Designing an antibody Fv against SdhE

The target is the FAD assembly factor SdhE from Granulosicoccus: MNVEAEKLSKLRWRCRRGMRELDQAMRAYLDDHYVAASADEQALFEELQDLQDPDLFKLISGKAKEARYQIILDKMSFTLASRT

Starting design, with heavy (HC) and light (LC) chains each numbered sequentially: VH: EVKLHQSGAELVNPGASVKISCKAPGYDVNDQFFEWVKQRPGHGLEWIGEIIRQFGYINYNEKFKDKATFTADTSSNTAYMQLSSLTSDDSAVYYCAKWIYAYWGQGTTVTVSS VL: DIELTQSPSSMYASLGERVTITCKASQDIGGNLNWFQQKPGKSPKTLIYHANKLKDGVPSRFSGSGSGQDYSLIISSLEFEDMGIYYCLQGSITHDTFGGGTKLELK

Predicted complex (target, then binder):
Amino acid sequence: MNVEAEKLSKLRWRCRRGMRELDQAMRAYLDDHYVAASADEQALFEELQDLQDPDLFKLISGKAKEARYQIILDKMSFTLASRT
Amino acid sequence: EVKLHQSGAELVNPGASVKISCKAPGYDVNDQFFEWVKQRPGHGLEWIGEIIRQFGYINYNEKFKDKATFTADTSSNTAYMQLSSLTSDDSAVYYCAKWIYAYWGQGTTVTVSS
Amino acid sequence: DIELTQSPSSMYASLGERVTITCKASQDIGGNLNWFQQKPGKSPKTLIYHANKLKDGVPSRFSGSGSGQDYSLIISSLEFEDMGIYYCLQGSITHDTFGGGTKLELK
């Protein structure tokens, strides 16, 4: 397995947070946006994976907003909005 | 229409406690956070805090950390807020809200007698 | 903690007028500003989320603007049903804060 495939596999594993909404949002971004994103945006997604689950849930659900993450969260918000 | 149903009005003595319930058909008390909000006449809305039971997460406004206690009961699918050591300043309408304030309870009026 | 200051605290306006209500935050909140309407005898309801996004089902005469510390709710042409109290709210990871409210009354 090459270095890029190994990295994507690790990122995909870290999308498993144990809450359906978090898992879906994280996987959707990784599948649909991550590879085409800039290196800066990719680094921000990796920072999001390091947040504690309640904080991540607040950002992904739109309860809280953080300007530096918002480019990524907006792409996740579209996915989450369909369930209301 | 989804609505949250709160327990009825309370008239209580100073120093007592009350427990307000919040329930909605068709939702799971574990899946999303609940917000609790206080509204006194002439004082607008105040955020009391929030709970996400699935994560064991409770976050109180510092102003209310010694006043309010949040719980949730999975078997009855009900969220609760207990208010302790009641004073006249606690007389208010209390709301629960869910899904980032998309759904609100009808409010529970608490009146602390003088 | 983040504080929100709404202005004005109350106002009168005529049907068809443009109404602007402001909310100032004590620090940069990055556009995490929501607007609620509370009609007499009812629970609040969301109008605008994230500064400028209109919630589904809210009339298009409502809009929001602003960034940083300064935000506005705008009603482009006031209707009779718009009477009530308007609140701003910020939601951070650590806490929510409501503004003091603006009572809107028809002339």

All structures and outcomes here are computed predictions, and none has been tested by experiment.

1. HC Ile52 rests against target Phe57. What does HC Ile52Asp do? Result: A large predicted loss. The variant cannot be placed reliably on the target, probably because a charged carboxylate is a poor partner for the nonpolar ring.

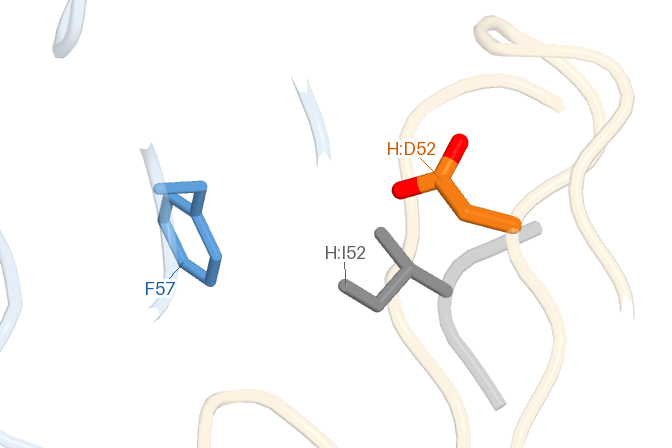
HC Ile52Asp beside target Phe57, with the old side chain gray, the new one orange and the target blue. Dashes in these pictures mark polar contacts in a single prediction; the description keeps to bonds found in a majority of the models.

2. HC Phe55 covers target Met19, Asp53, Pro54 and Phe57, while LC Gly30 grazes target Lys65. How do HC Phe55Arg and LC Gly30Arg fare? Result: The variant ranks far lower, with no dependable binding geometry. Positive charge may suit neither the largely nonpolar patch nor the lysine's surroundings.

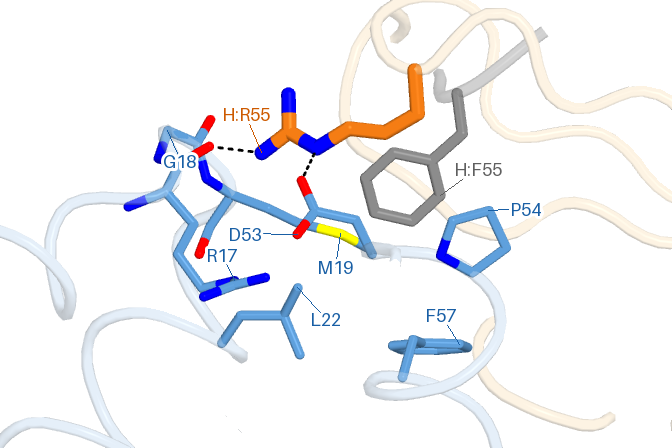
HC Phe55Arg among target Met19, Asp53, Pro54 and Phe57.

3. HC Ile100 contacts target Ser61 and Lys63. LC Ile93 meets target Asp55, Leu59 and Glu66, and its backbone hydrogen-bonds to Lys58. What follows from HC Ile100Gln with LC Ile93Asp? Result: A predicted loss. The binder shifts, Gln100 keeps only Lys63, Asp93 has no stable partner, and LC Asn32 leaves target Ala64. Nearby target acids may repel Asp93, though either change could be responsible.

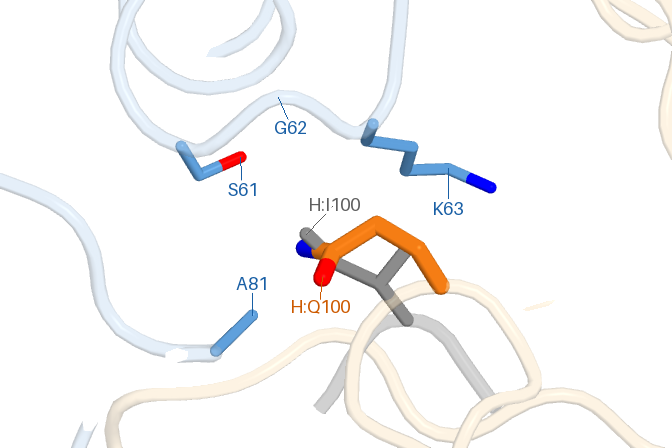
HC Ile100Gln near target Ser61, Gly62 and Lys63.

4. HC Asn59 and LC Gly30 lightly brush target Lys58 and Lys65, respectively. Where do HC Asn59Ile and LC Gly30Thr leave the design? Result: It ranks lower. Both contacts stay marginal, while LC Ile93 loses target Asp55 and Glu66, suggesting an indirect effect.

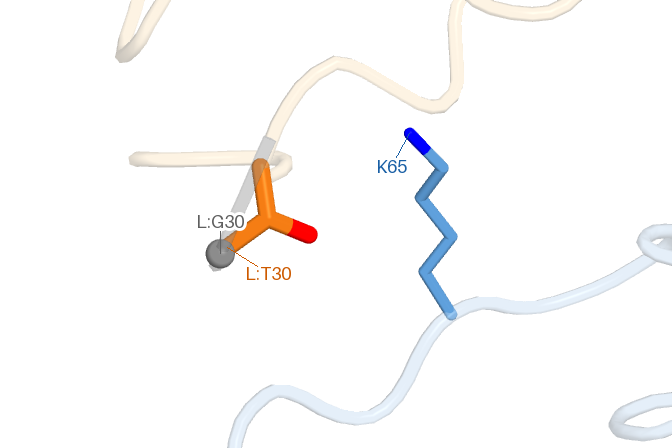
LC Gly30Thr beside target Lys65.

5. HC Tyr57 lies against target Pro54 and Lys58, hydrogen-bonding to the latter, and LC Asp96 forms a salt bridge with target Lys63. What about HC Tyr57Asn with LC Asp96Ser? Result: A loss is predicted, and the binder's placement becomes uncertain. The smaller, neutral replacements may hold the two lysines less well.

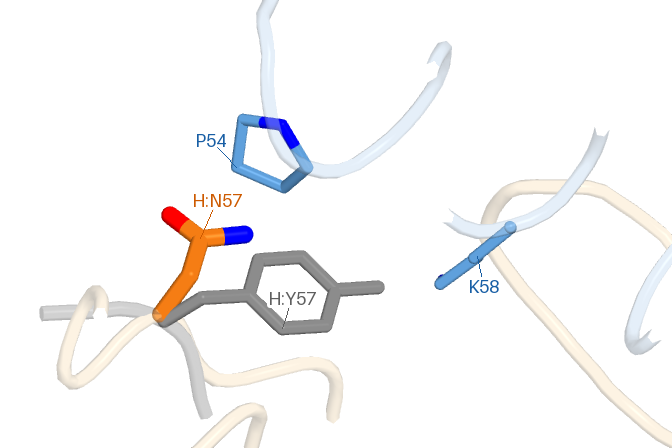
HC Tyr57Asn near target Pro54 and Lys58.

6. HC Phe34 makes no consistent contact with the target. What does HC Phe34Met do? Result: A predicted gain, making this the best design so far. Met34 has no stable target partner either, but HC Gln32 gains target Phe57 and HC Phe55 gains target Leu22, while HC Ile100 loses target Ser61. Altered packing inside the antibody may reposition its loops.

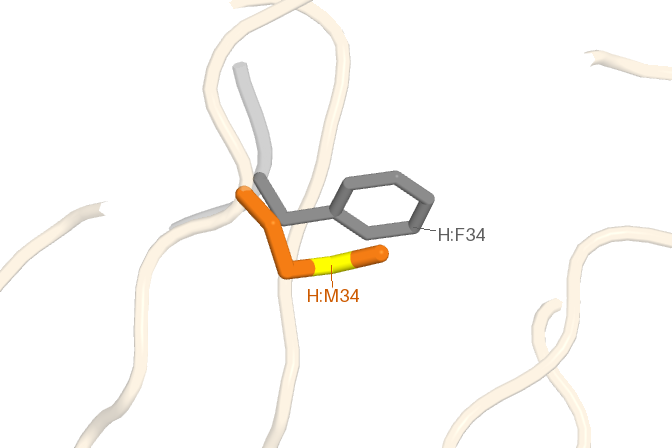
HC Phe34Met, with no target residue close enough to draw.

7. With HC Met34 carried forward, how does HC Tyr57Asn fare alone, replacing the ring that meets target Pro54 and Lys58? Result: The variant ranks far lower and yields no trustworthy model of the complex. Asparagine can hydrogen-bond but probably lacks tyrosine's reach and broad surface.

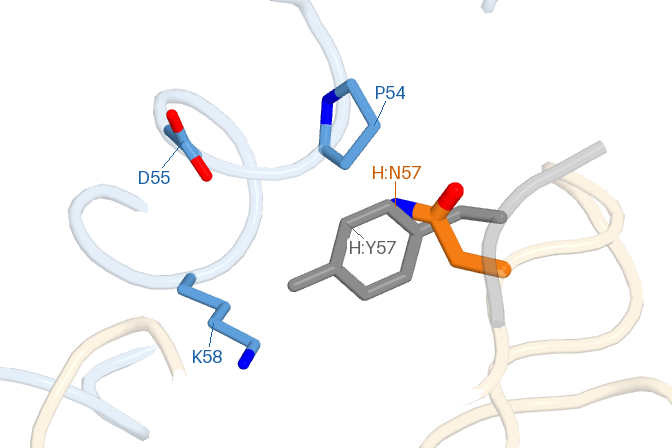
HC Tyr57Asn near target Pro54, Asp55 and Lys58.

8. What if HC Tyr57Thr puts threonine beside target Pro54 and Lys58 instead? Result: The predicted loss is large. Thr57 only grazes Pro54, and other contacts disappear, including that of HC Ile52 with target Phe57. Again, a short polar side chain seems unable to replace the ring.

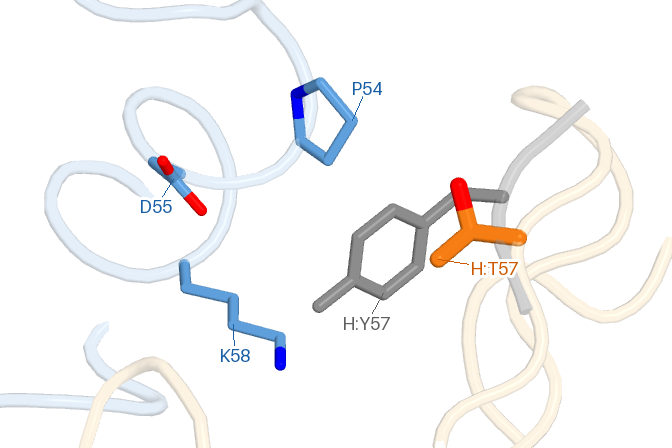
HC Tyr57Thr near target Pro54, Asp55 and Lys58.

9. HC Asp31 skims target Met19 and Phe57, and LC Asp96 pairs with target Lys63. What comes of HC Asp31Ala plus LC Asp96Tyr? Result: The pair ranks lower. Ala31 brushes only Met19, and Tyr96 offers Lys63 a hydrogen bond in place of the salt bridge. Lost charge pairing is a plausible cause, though it is not isolated.

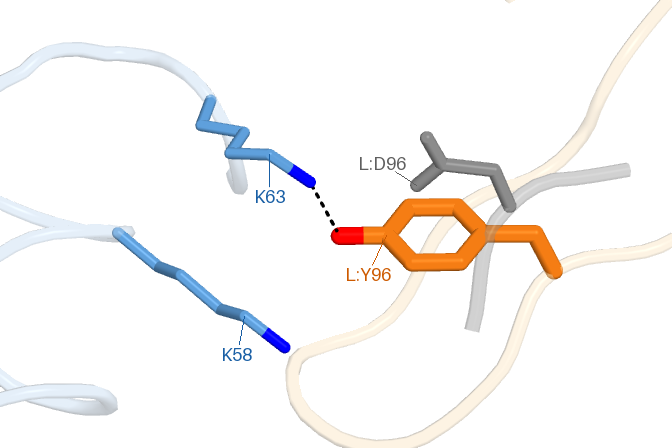
LC Asp96Tyr near target Lys58 and Lys63.

10. HC Asp31 borders target Met19 and Phe57, while LC Ile93 engages target Asp55, Lys58, Leu59 and Glu66. How does HC Asp31Phe with LC Ile93Asp compare? Result: It brings a predicted loss. Neither new residue holds a lasting contact, and HC Gln32 loses target Phe57. Both variants carrying Asp93 lose that position's contacts, consistent with charge repulsion.

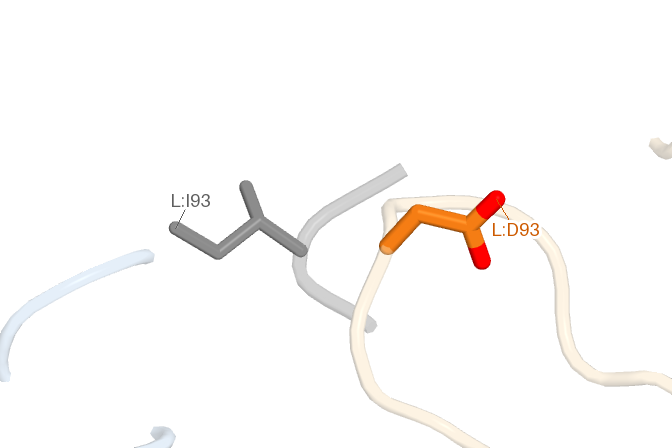
LC Ile93Asp, with the old binder laid onto the new pose and no target residue close enough to draw.

11. HC Ile52 leans on target Phe57, and LC Gly31 just reaches target Lys65. What do HC Ile52Asn and LC Gly31Phe do? Result: A large predicted loss, with no reliable placement. Polarity beside Phe57, bulk in place of glycine, or both may be responsible.

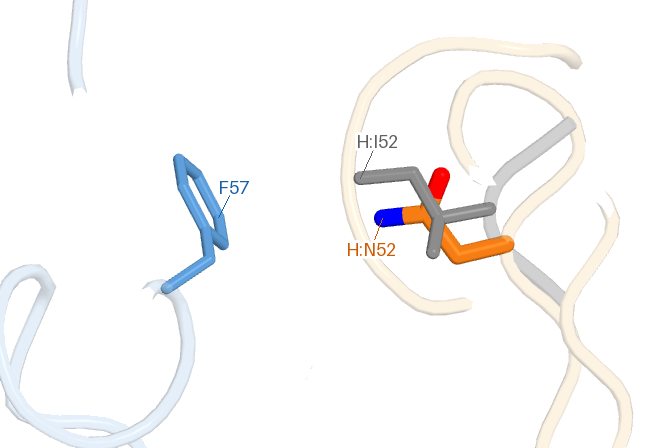
HC Ile52Asn beside target Phe57.

12. HC Ile52 contacts target Phe57, while LC His50 lies against target Gly62 and Lys65 and hydrogen-bonds to the Gly62 backbone. What about HC Ile52Leu with LC His50Trp? Result: The ranking is essentially unchanged, and neither change is kept. Trp50 preserves histidine's contacts, Leu52 only brushes Phe57, and HC Phe55 loses that ring. New contacts with target Arg83, from HC Ile100, LC Asn34 and LC Tyr49, may compensate.

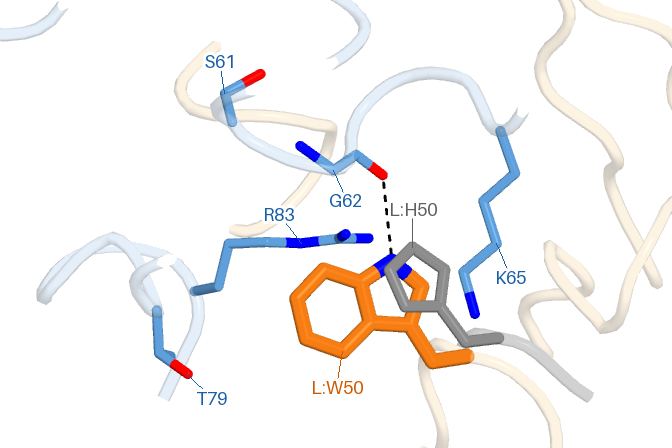
LC His50Trp near target Gly62, Lys65 and Arg83.

13. HC Ile52 meets target Phe57, and LC Ser92 grazes target Lys58 and Ala64. How do HC Ile52Val and LC Ser92Asp fare? Result: The variant ranks far lower. Val52 loses Phe57, Asp92 remains peripheral, and LC Asn32 loses a hydrogen bond to the target Lys63 backbone. Valine may be too short, although the added charge could also matter.

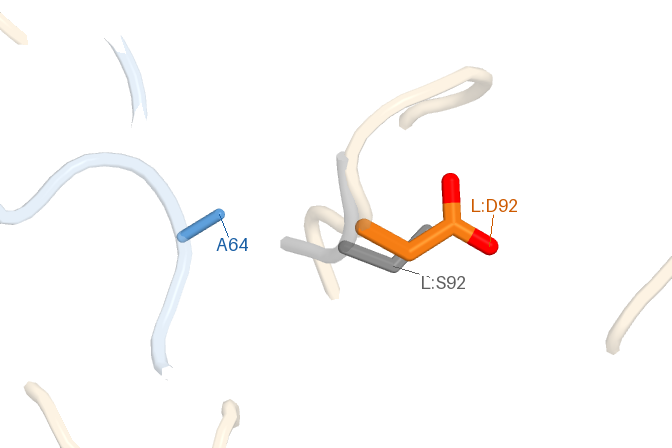
LC Ser92Asp beside target Ala64.

14. HC Asp31 lightly touches target Met19 and Phe57, while HC Trp99 has no stable target partner. What follows from HC Asp31Asn with HC Trp99Gly? Result: The variant ranks higher, and both changes join the best design so far. Asn31 keeps the light contacts, and the Gly99 backbone hydrogen-bonds to target Ser82. HC Gln54, Ile100 and Tyr103 gain target Gly18, Arg83 and Ser82, respectively, though HC Gln32 loses target Phe57. Removing the bulky ring may let the loop approach, but neither change is tested alone.

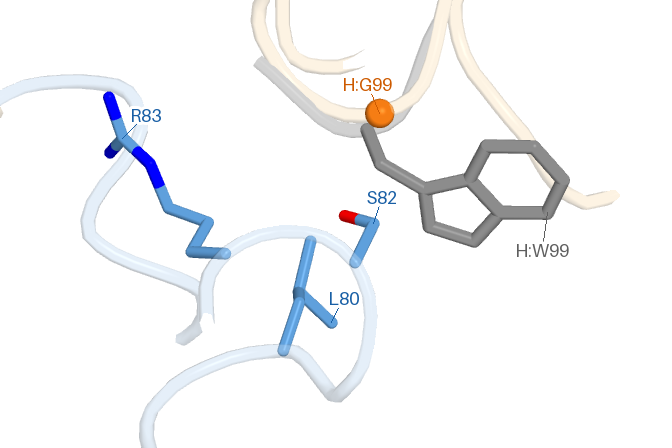
HC Trp99Gly near target Leu80, Ser82 and Arg83.

15. LC Gly91 sits just within reach of target Lys63, Ala64 and Lys65. What does LC Gly91Leu do? Result: A large loss is predicted. Leu91 merely brushes Lys63 and Ala64, HC Tyr57 releases target Lys58, and HC Gln54 loses its hydrogen bond to target Gly18. The added bulk probably disturbs the wider fit.

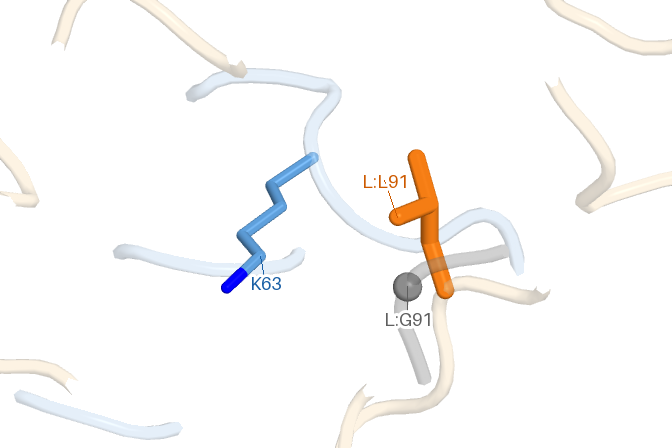
LC Gly91Leu beside target Lys63.

16. HC Phe33 contacts target Phe57, Lys58 and Lys63, while HC Phe55 covers target Met19, Leu22, Asp53, Pro54 and Phe57. How do HC Phe33Leu and HC Phe55Leu fare? Result: A predicted gain, and both are kept. Leu33 retains Phe57 and Lys63, while Leu55 gives up Leu22 and Phe57 and adds target Gly18. HC Ile100 gains target Gly62 but loses Leu80 and Arg83, and HC Gly99 loses its hydrogen bond. Leucine may fit more easily while staying nonpolar, but these mixed contacts do not clearly explain the gain.

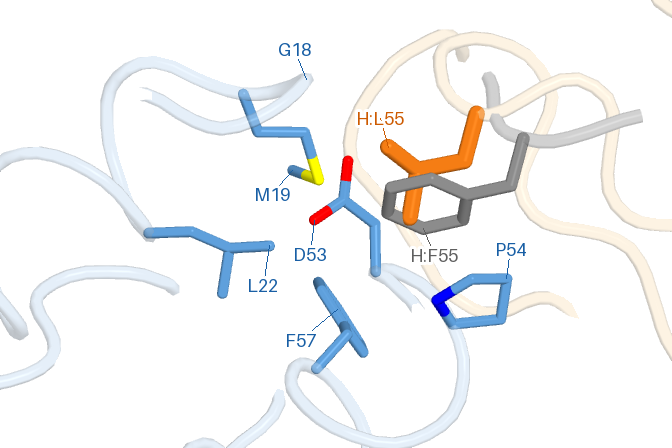
HC Phe55Leu among target Gly18, Met19, Asp53 and Pro54.

Variant 16 is the best overall, carrying HC Asp31Asn, Phe33Leu, Phe34Met, Phe55Leu and Trp99Gly. It ranks far higher than the start, and its interface is predicted with moderate confidence.

Final design: VH: EVKLHQSGAELVNPGASVKISCKAPGYDVNNQLMEWVKQRPGHGLEWIGEIIRQLGYINYNEKFKDKATFTADTSSNTAYMQLSSLTSDDSAVYYCAKGIYAYWGQGTTVTVSS VL: DIELTQSPSSMYASLGERVTITCKASQDIGGNLNWFQQKPGKSPKTLIYHANKLKDGVPSRFSGSGSGQDYSLIISSLEFEDMGIYYCLQGSITHDTFGGGTKLELK

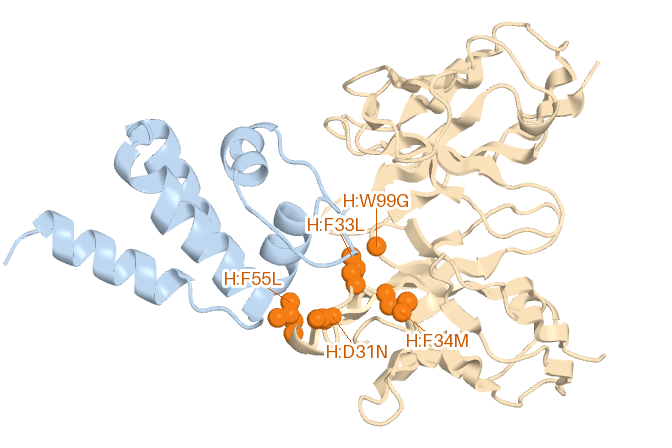
The final complex, with the target pale blue, the binder pale orange and side chains that differ from the start as orange spheres.

For this target, the predictions favor acids facing its lysines: HC Glu35, HC Glu50 and LC Asp96 pair with target Lys63, and Glu50 also with Lys58. They favor nonpolar side chains (HC Leu33, Ile52 and Leu55) over the target's Met19, Pro54 and Phe57 patch, and HC Tyr57 across target Pro54 and Lys58. HC Ile100 and LC Ile93 add packing, LC Asn32 and His50 hydrogen-bond to the target backbone, and HC Asn31 hydrogen-bonds to target Glu21. Behind these contacts, HC Met34 is favored, as is HC Gly99 alongside Asn31.

Single changes argue against aspartate at HC 52, short polar residues at HC 57 and bulk at LC 91. Paired changes suggest, less firmly, avoiding arginine at HC 55, aspartate at LC 93 and loss of the acid at LC 96.